# A helical minibinder on a Gemmata DUF4274 protein

The surface covered by this binder lay near the N-terminus of a DUF4274 domain-containing protein from Gemmata, where helices and loops presented aromatic and aliphatic side chains among charged ones.

Target sequence: MDAARLHEWVATYNWDDGLAPVWAIAEWPRTEFATALLIYWRLGGPWLEGDAAPGNAHAVRLQAVVRERLLVGFYLRGASRYDPAAEMTRVQLHQFRKAGVPEVLLLACGPEAEPGAAPDTAG

Starting binder, 67 residues: SMSPEELMREILDLLDEPDPEAGRRAAEELLRREEEEADEDDEEMSSMIGSLKELVPIYFGDEEEED

All structures, and the effect of every swap, were inferred by computation rather than measured.

In the binder's first helix, Met8 and Leu12 rested on target Ala24 and Ile25, while Arg9 and Asp16 formed salt bridges with target Glu27 and Arg30. In its third helix, Ser51 and Leu55 met target Trp9. Each candidate was compared with the parent sequence, the best design up to that point, and its swaps, all in the binder, were kept only if it scored higher.

## The contact helices and their surroundings

Met8Ile with Tyr59Asp left predicted binding about the same. In the first helix, Ile8 kept target Pro21 and Ile25 but traded Ala24 for Trp9. In the third, Asp59 gave up the tyrosine's contact with target Met1, suggesting that this contact was dispensable or its loss offset.

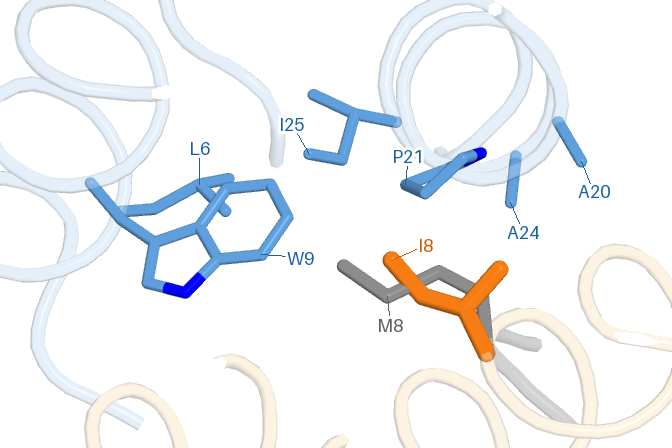
Met8Ile, with the old side chain gray and the new one orange, near target Trp9, Pro21, Ala24 and Ile25 in blue. Each close-up shows one of several predicted models, with close polar atoms joined by dashes; some don't hold up in repeat predictions, and the text doesn't count them.

Asp13Pro, Asp16Ser and Glu54Arg together were predicted to weaken binding, and no reliable pose emerged. Serine could not reproduce Asp16's salt bridge to target Arg30, and proline may have distorted the first helix, but their effects could not be separated from the charge reversal in the third.

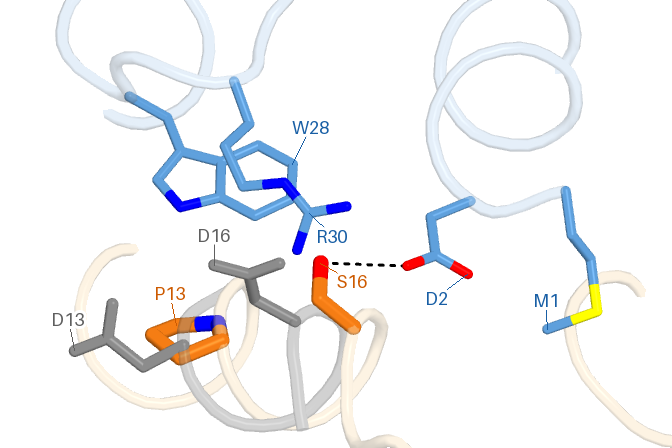
Asp16Ser and Asp13Pro, with target Met1, Asp2, Trp28 and Arg30.

Pro20Val, in the second helix, scored level with the parent sequence. Neither residue held a steady contact with the target. The pose shifted, with binder Glu54 gaining a hydrogen bond to target Trp9 as the first helix lost contacts with target Pro21 and Ile25.

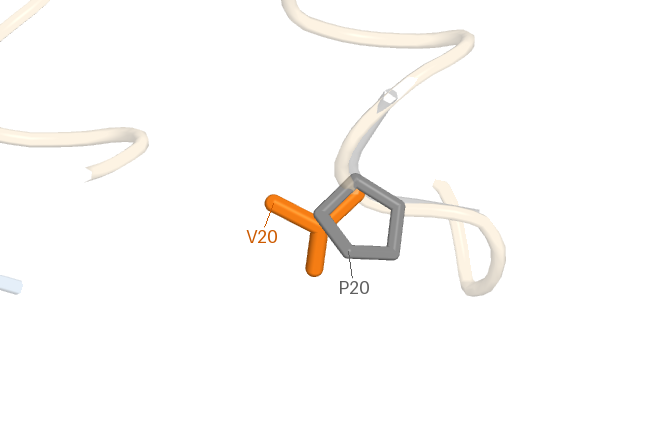
Pro20Val, with the old binder laid onto the new pose and no target residue close enough to draw.

A candidate carrying Glu5Phe, Met8Ala and Glu43Gly was predicted to bind more weakly, and its placement was uncertain. Alanine removed most of the side chain that had covered target Pro21, Ala24 and Ile25. Alternatively, the new ring near target Ala20, or a helix-loosening glycine in the third helix, could have been responsible.

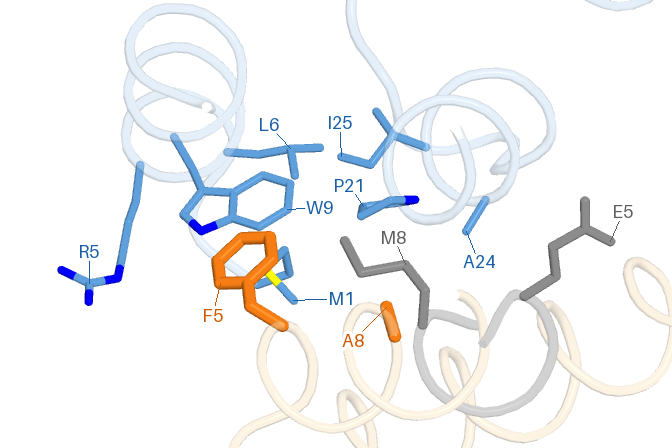
Met8Ala and Glu5Phe, with target residues including Trp9, Pro21, Ala24 and Ile25.

Tyr59Phe was computed to be neutral. Without its hydroxyl, the ring moved from target Met1 to Trp28 in a shifted pose. Third-helix gains at target Asp2 and Trp9 may have balanced first-helix losses at target Ile25 and Arg30.

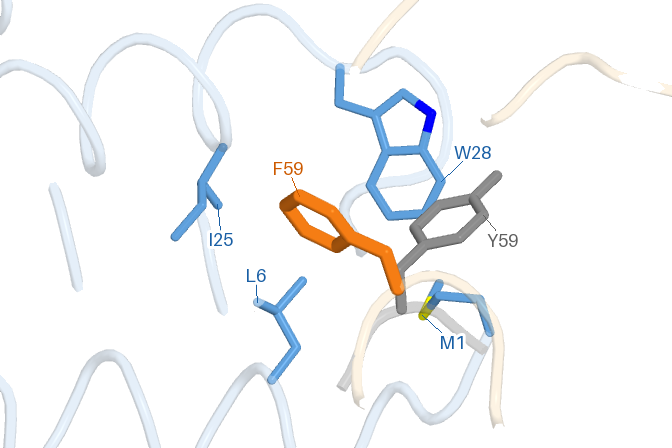
Tyr59Phe near target Met1, Leu6, Ile25 and Trp28, with the old binder laid onto the new pose.

## Around target Trp9 and Pro21

Pairing Met8Phe with Ile58Tyr made no appreciable difference to predicted binding. Phe8 retained the methionine's partners and added target Trp9. In the third helix, Tyr58 kept target Arg5, reached Trp9 and hydrogen-bonded to target Glu8, yet the extra contacts brought no net benefit.

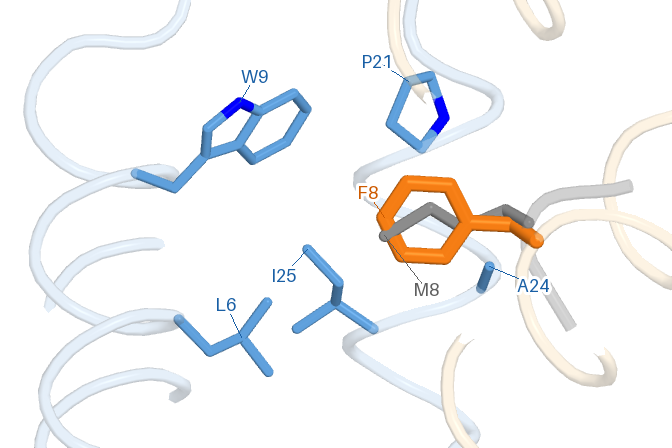
Met8Phe among target Leu6, Trp9, Pro21, Ala24 and Ile25.

Leu55Ser scored below the parent sequence and yielded no trustworthy pose. The leucine had lain against target Leu6 and Trp9, and a small polar side chain was probably unable to cover that hydrophobic patch.

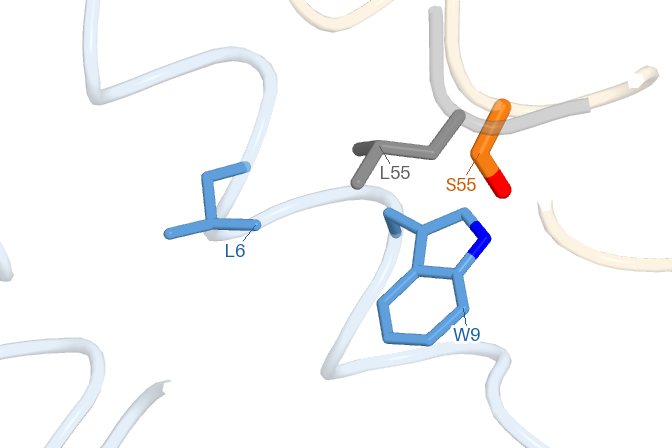
Leu55Ser beside target Leu6 and Trp9, with the variant laid onto the earlier design's pose.

Met8Phe alone was expected to hurt binding, and the binder could not be placed with confidence. A rigid ring may have fitted target Pro21, Ala24 and Ile25 less readily than flexible methionine. The comparison implied that Ile58Tyr had compensated for it in the earlier pair.

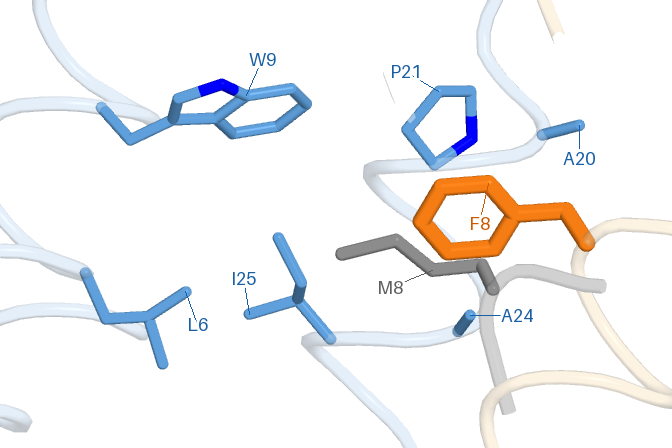
Met8Phe, with target residues including Trp9, Ala20, Pro21 and Ala24.

## The edge near target Met1

Asp39Glu with Tyr59Leu was predicted to bind more tightly and became the parent sequence. Loop position 39 had no stable target contact before or after, whereas position 59 left target Met1 to pack against Trp28. As the pose shifted, binder Ser51 gained target Tyr13 and binder Leu52 gained target Pro21, although binder Leu12 lost target Ile25 and Trp28. The smaller leucine may have let the third helix settle better, but neither swap was tested alone.

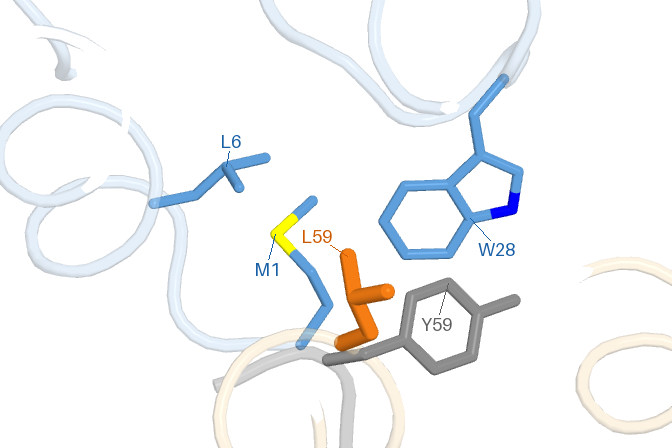
Tyr59Leu near target Met1, Leu6 and Trp28, with the old binder laid onto the new pose.

Phe60Tyr, Gly61Asn and Glu63His, at the end of the third helix and in the following loop, were computed to be unfavorable. Position 60 stayed off the interface, Asn61 met target Asp2, and His63 lost a glancing contact with target Arg30. Farther away, hydrogen bonds from binder Ser47 to target Asp17 and from binder Ser51 to target Trp9 disappeared, perhaps outweighing the contacts gained.

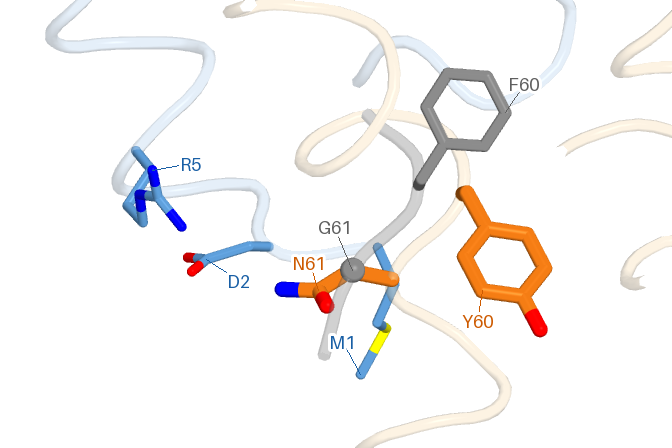
Gly61Asn and Phe60Tyr, with target Met1, Asp2 and Arg5.

## The central hydrophobic surface

The combination of Glu5Leu, Glu28Leu and Glu54Gln was predicted to strengthen binding, and all three were carried forward. Glu5 had only grazed target Ala20, whereas Leu5 lay across Ala20, Trp23 and Ala24. Binder position 28, in the second helix, remained out of contact, and position 54 still just brushed target Trp9. Matching a nonpolar patch with leucine was the likeliest explanation, though the swaps also removed three negative charges.

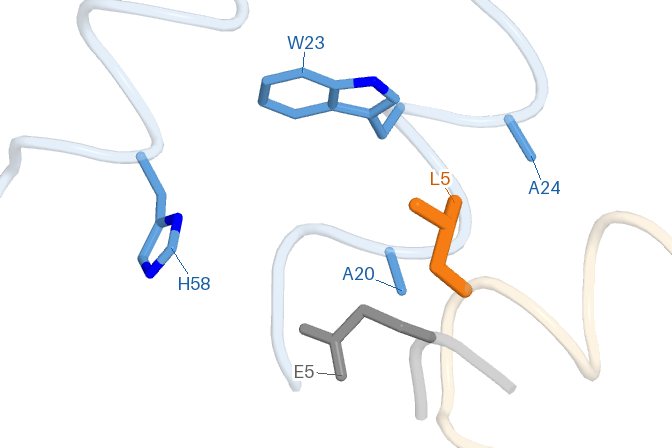
Glu5Leu beside target Ala20, Trp23, Ala24 and His58.

Leu15Gln, Ser51Glu and Leu55Asp together scored far below the new parent sequence, with no dependable pose. Leu15, in the first helix, had touched target Trp28, while Ser51 and Leu55 had both packed against target Trp9. Burying two carboxylates beside that ring would probably be costly, consistent with the earlier polar swap at position 55.

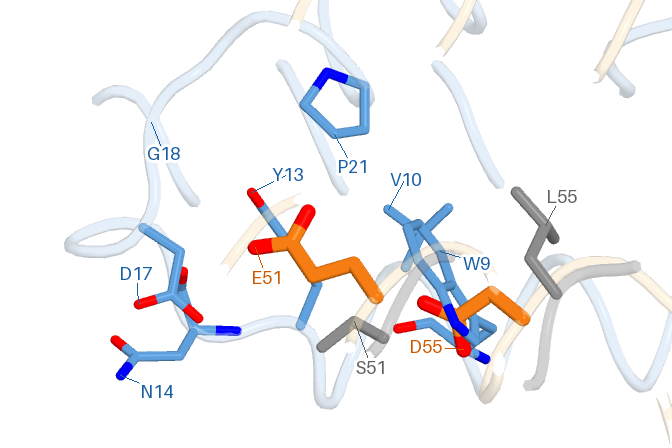
Ser51Glu and Leu55Asp near target Trp9, Tyr13, Asp17 and Pro21, with the variant laid onto the earlier design's pose.

Weaker binding was predicted for Gln54Ala with Leu59Phe. Position 54 remained marginal to target Trp9. Phe59 kept target Trp28 and added Leu6, but lacked the leucine's backbone hydrogen bond to target Met1, so the larger ring may have displaced the helix end.

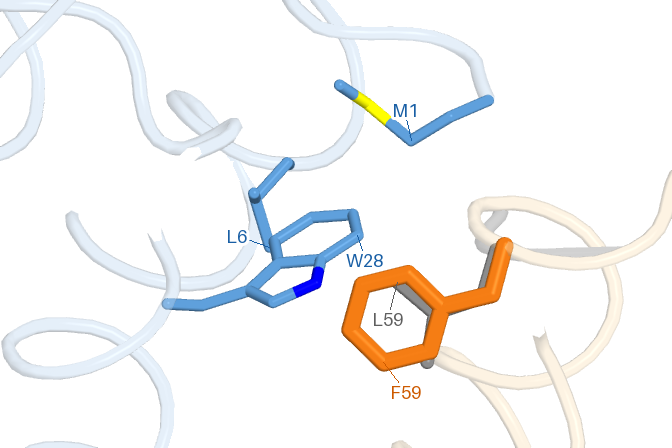
Leu59Phe among target Met1, Leu6 and Trp28.

Met8Tyr was computed to be strongly unfavorable. The tyrosine left target Pro21 and Ile25 for Trp23 and a hydrogen bond to Glu27. The pose shifted, and binder Ser51 lost both its hydrogen bond to target Trp9 and its packing against Tyr13. One new polar bond apparently could not repay a disturbance that reached both contact helices.

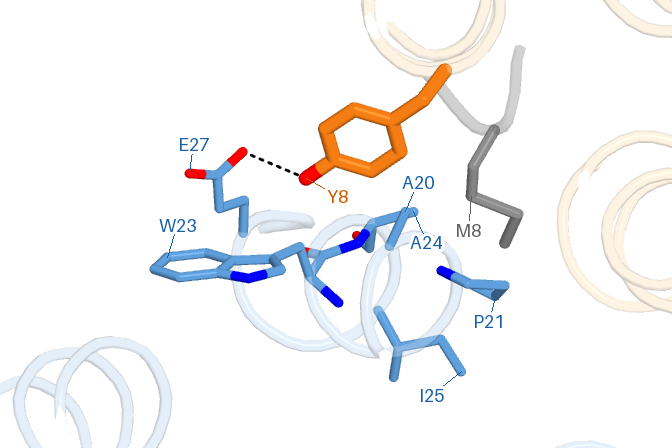
Met8Tyr, with target residues including Pro21, Trp23, Ala24 and Glu27.

Met48Val, in the third helix, was expected to hurt binding. Methionine had rested on target Pro21, but valine only skimmed Tyr13, Asp17 and Pro21, and binder Ser47 lost its hydrogen bond to target Asp17. The short, branched side chain seemed to lack the necessary reach.

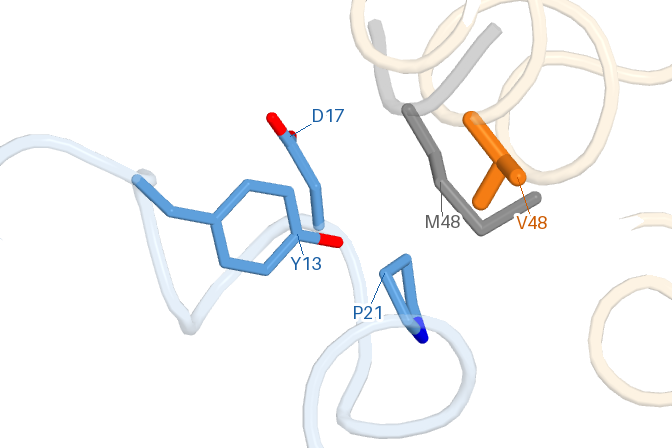
Met48Val beside target Tyr13, Asp17 and Pro21.

## The charged margins

The candidate with Arg9Met, Met48Tyr and Ile58Met was predicted to bind far more weakly and had no well-defined pose. It removed the charge paired with target Glu27, introduced a bulky ring where methionine had met target Pro21, and replaced an isoleucine nestled among target Asp2, Arg5, Leu6 and Trp9. Any of these could have contributed.

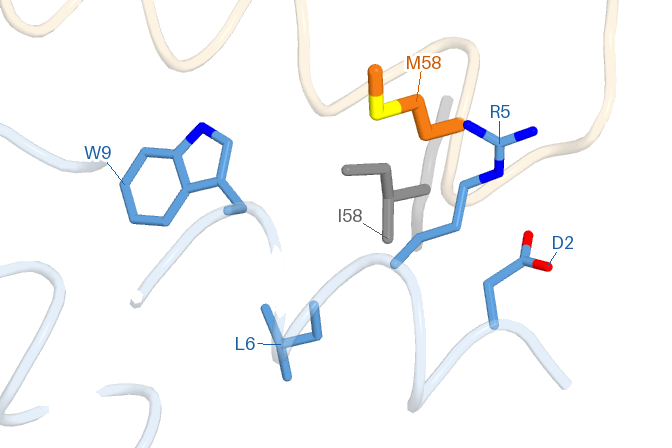
Ile58Met, with target Asp2, Arg5, Leu6 and Trp9.

Leu15Ala scored above the parent sequence and was kept. Alanine still touched target Trp28 and added a backbone hydrogen bond to target Arg30. Its neighbor Asp16 gained packing and a hydrogen bond with Trp28, along with a salt bridge to Arg30. Trimming the side chain probably let this end of the first helix approach more closely.

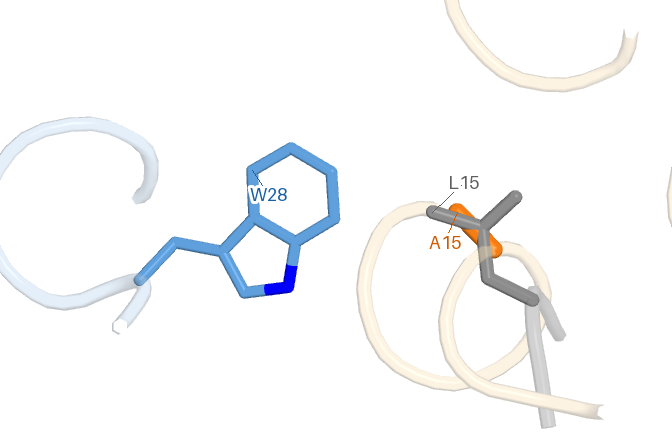
Leu15Ala beside target Trp28.

## The whole interface

The best design combined Glu5Leu, Leu15Ala, Glu28Leu, Asp39Glu, Glu54Gln and Tyr59Leu. It was predicted to bind far more tightly than the starting binder, with a confidently modelled interface.

Final sequence: SMSPLELMREILDLADEPDPEAGRRAALELLRREEEEAEEDDEEMSSMIGSLKQLVPILFGDEEEED

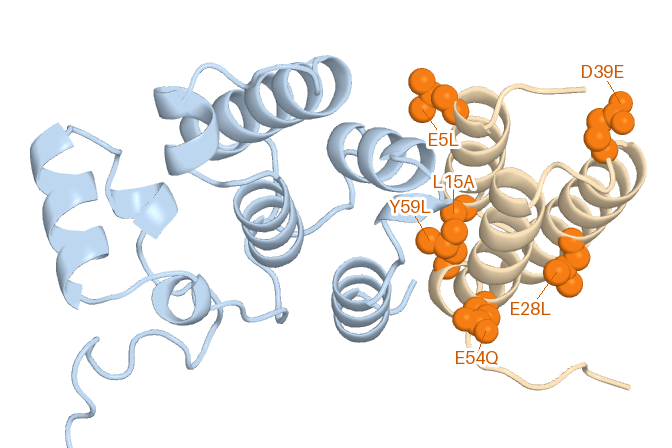
The final complex, with the target pale blue, the binder pale orange and side chains that differ from the start as orange spheres.

In the binder's first helix, the predictions favored nonpolar Leu5, flexible Met8 and Leu12 around target Ala24, a small Ala15 beside target Trp28, and charged Arg9 and Asp16 opposite target Glu27 and Arg30. In the third helix, they favored a long Met48 over target Pro21, a small Ser51 with aliphatic Leu52, Leu55 and Ile58 around target Trp9, and Leu59 against target Trp28. Hydrogen bonds from binder Ser47 to target Asp17, and from the binder backbone to target Met1 and Asp2, flanked this packing.

The predictions argued against an uncompensated aromatic ring at position 8, valine at 48 and polar residues at 55. Less certainly, because the swaps came in groups, they disfavored a carboxylate at 51 and the removal of either first-helix salt bridge. Overall, they favored a close aliphatic fit over added bulk.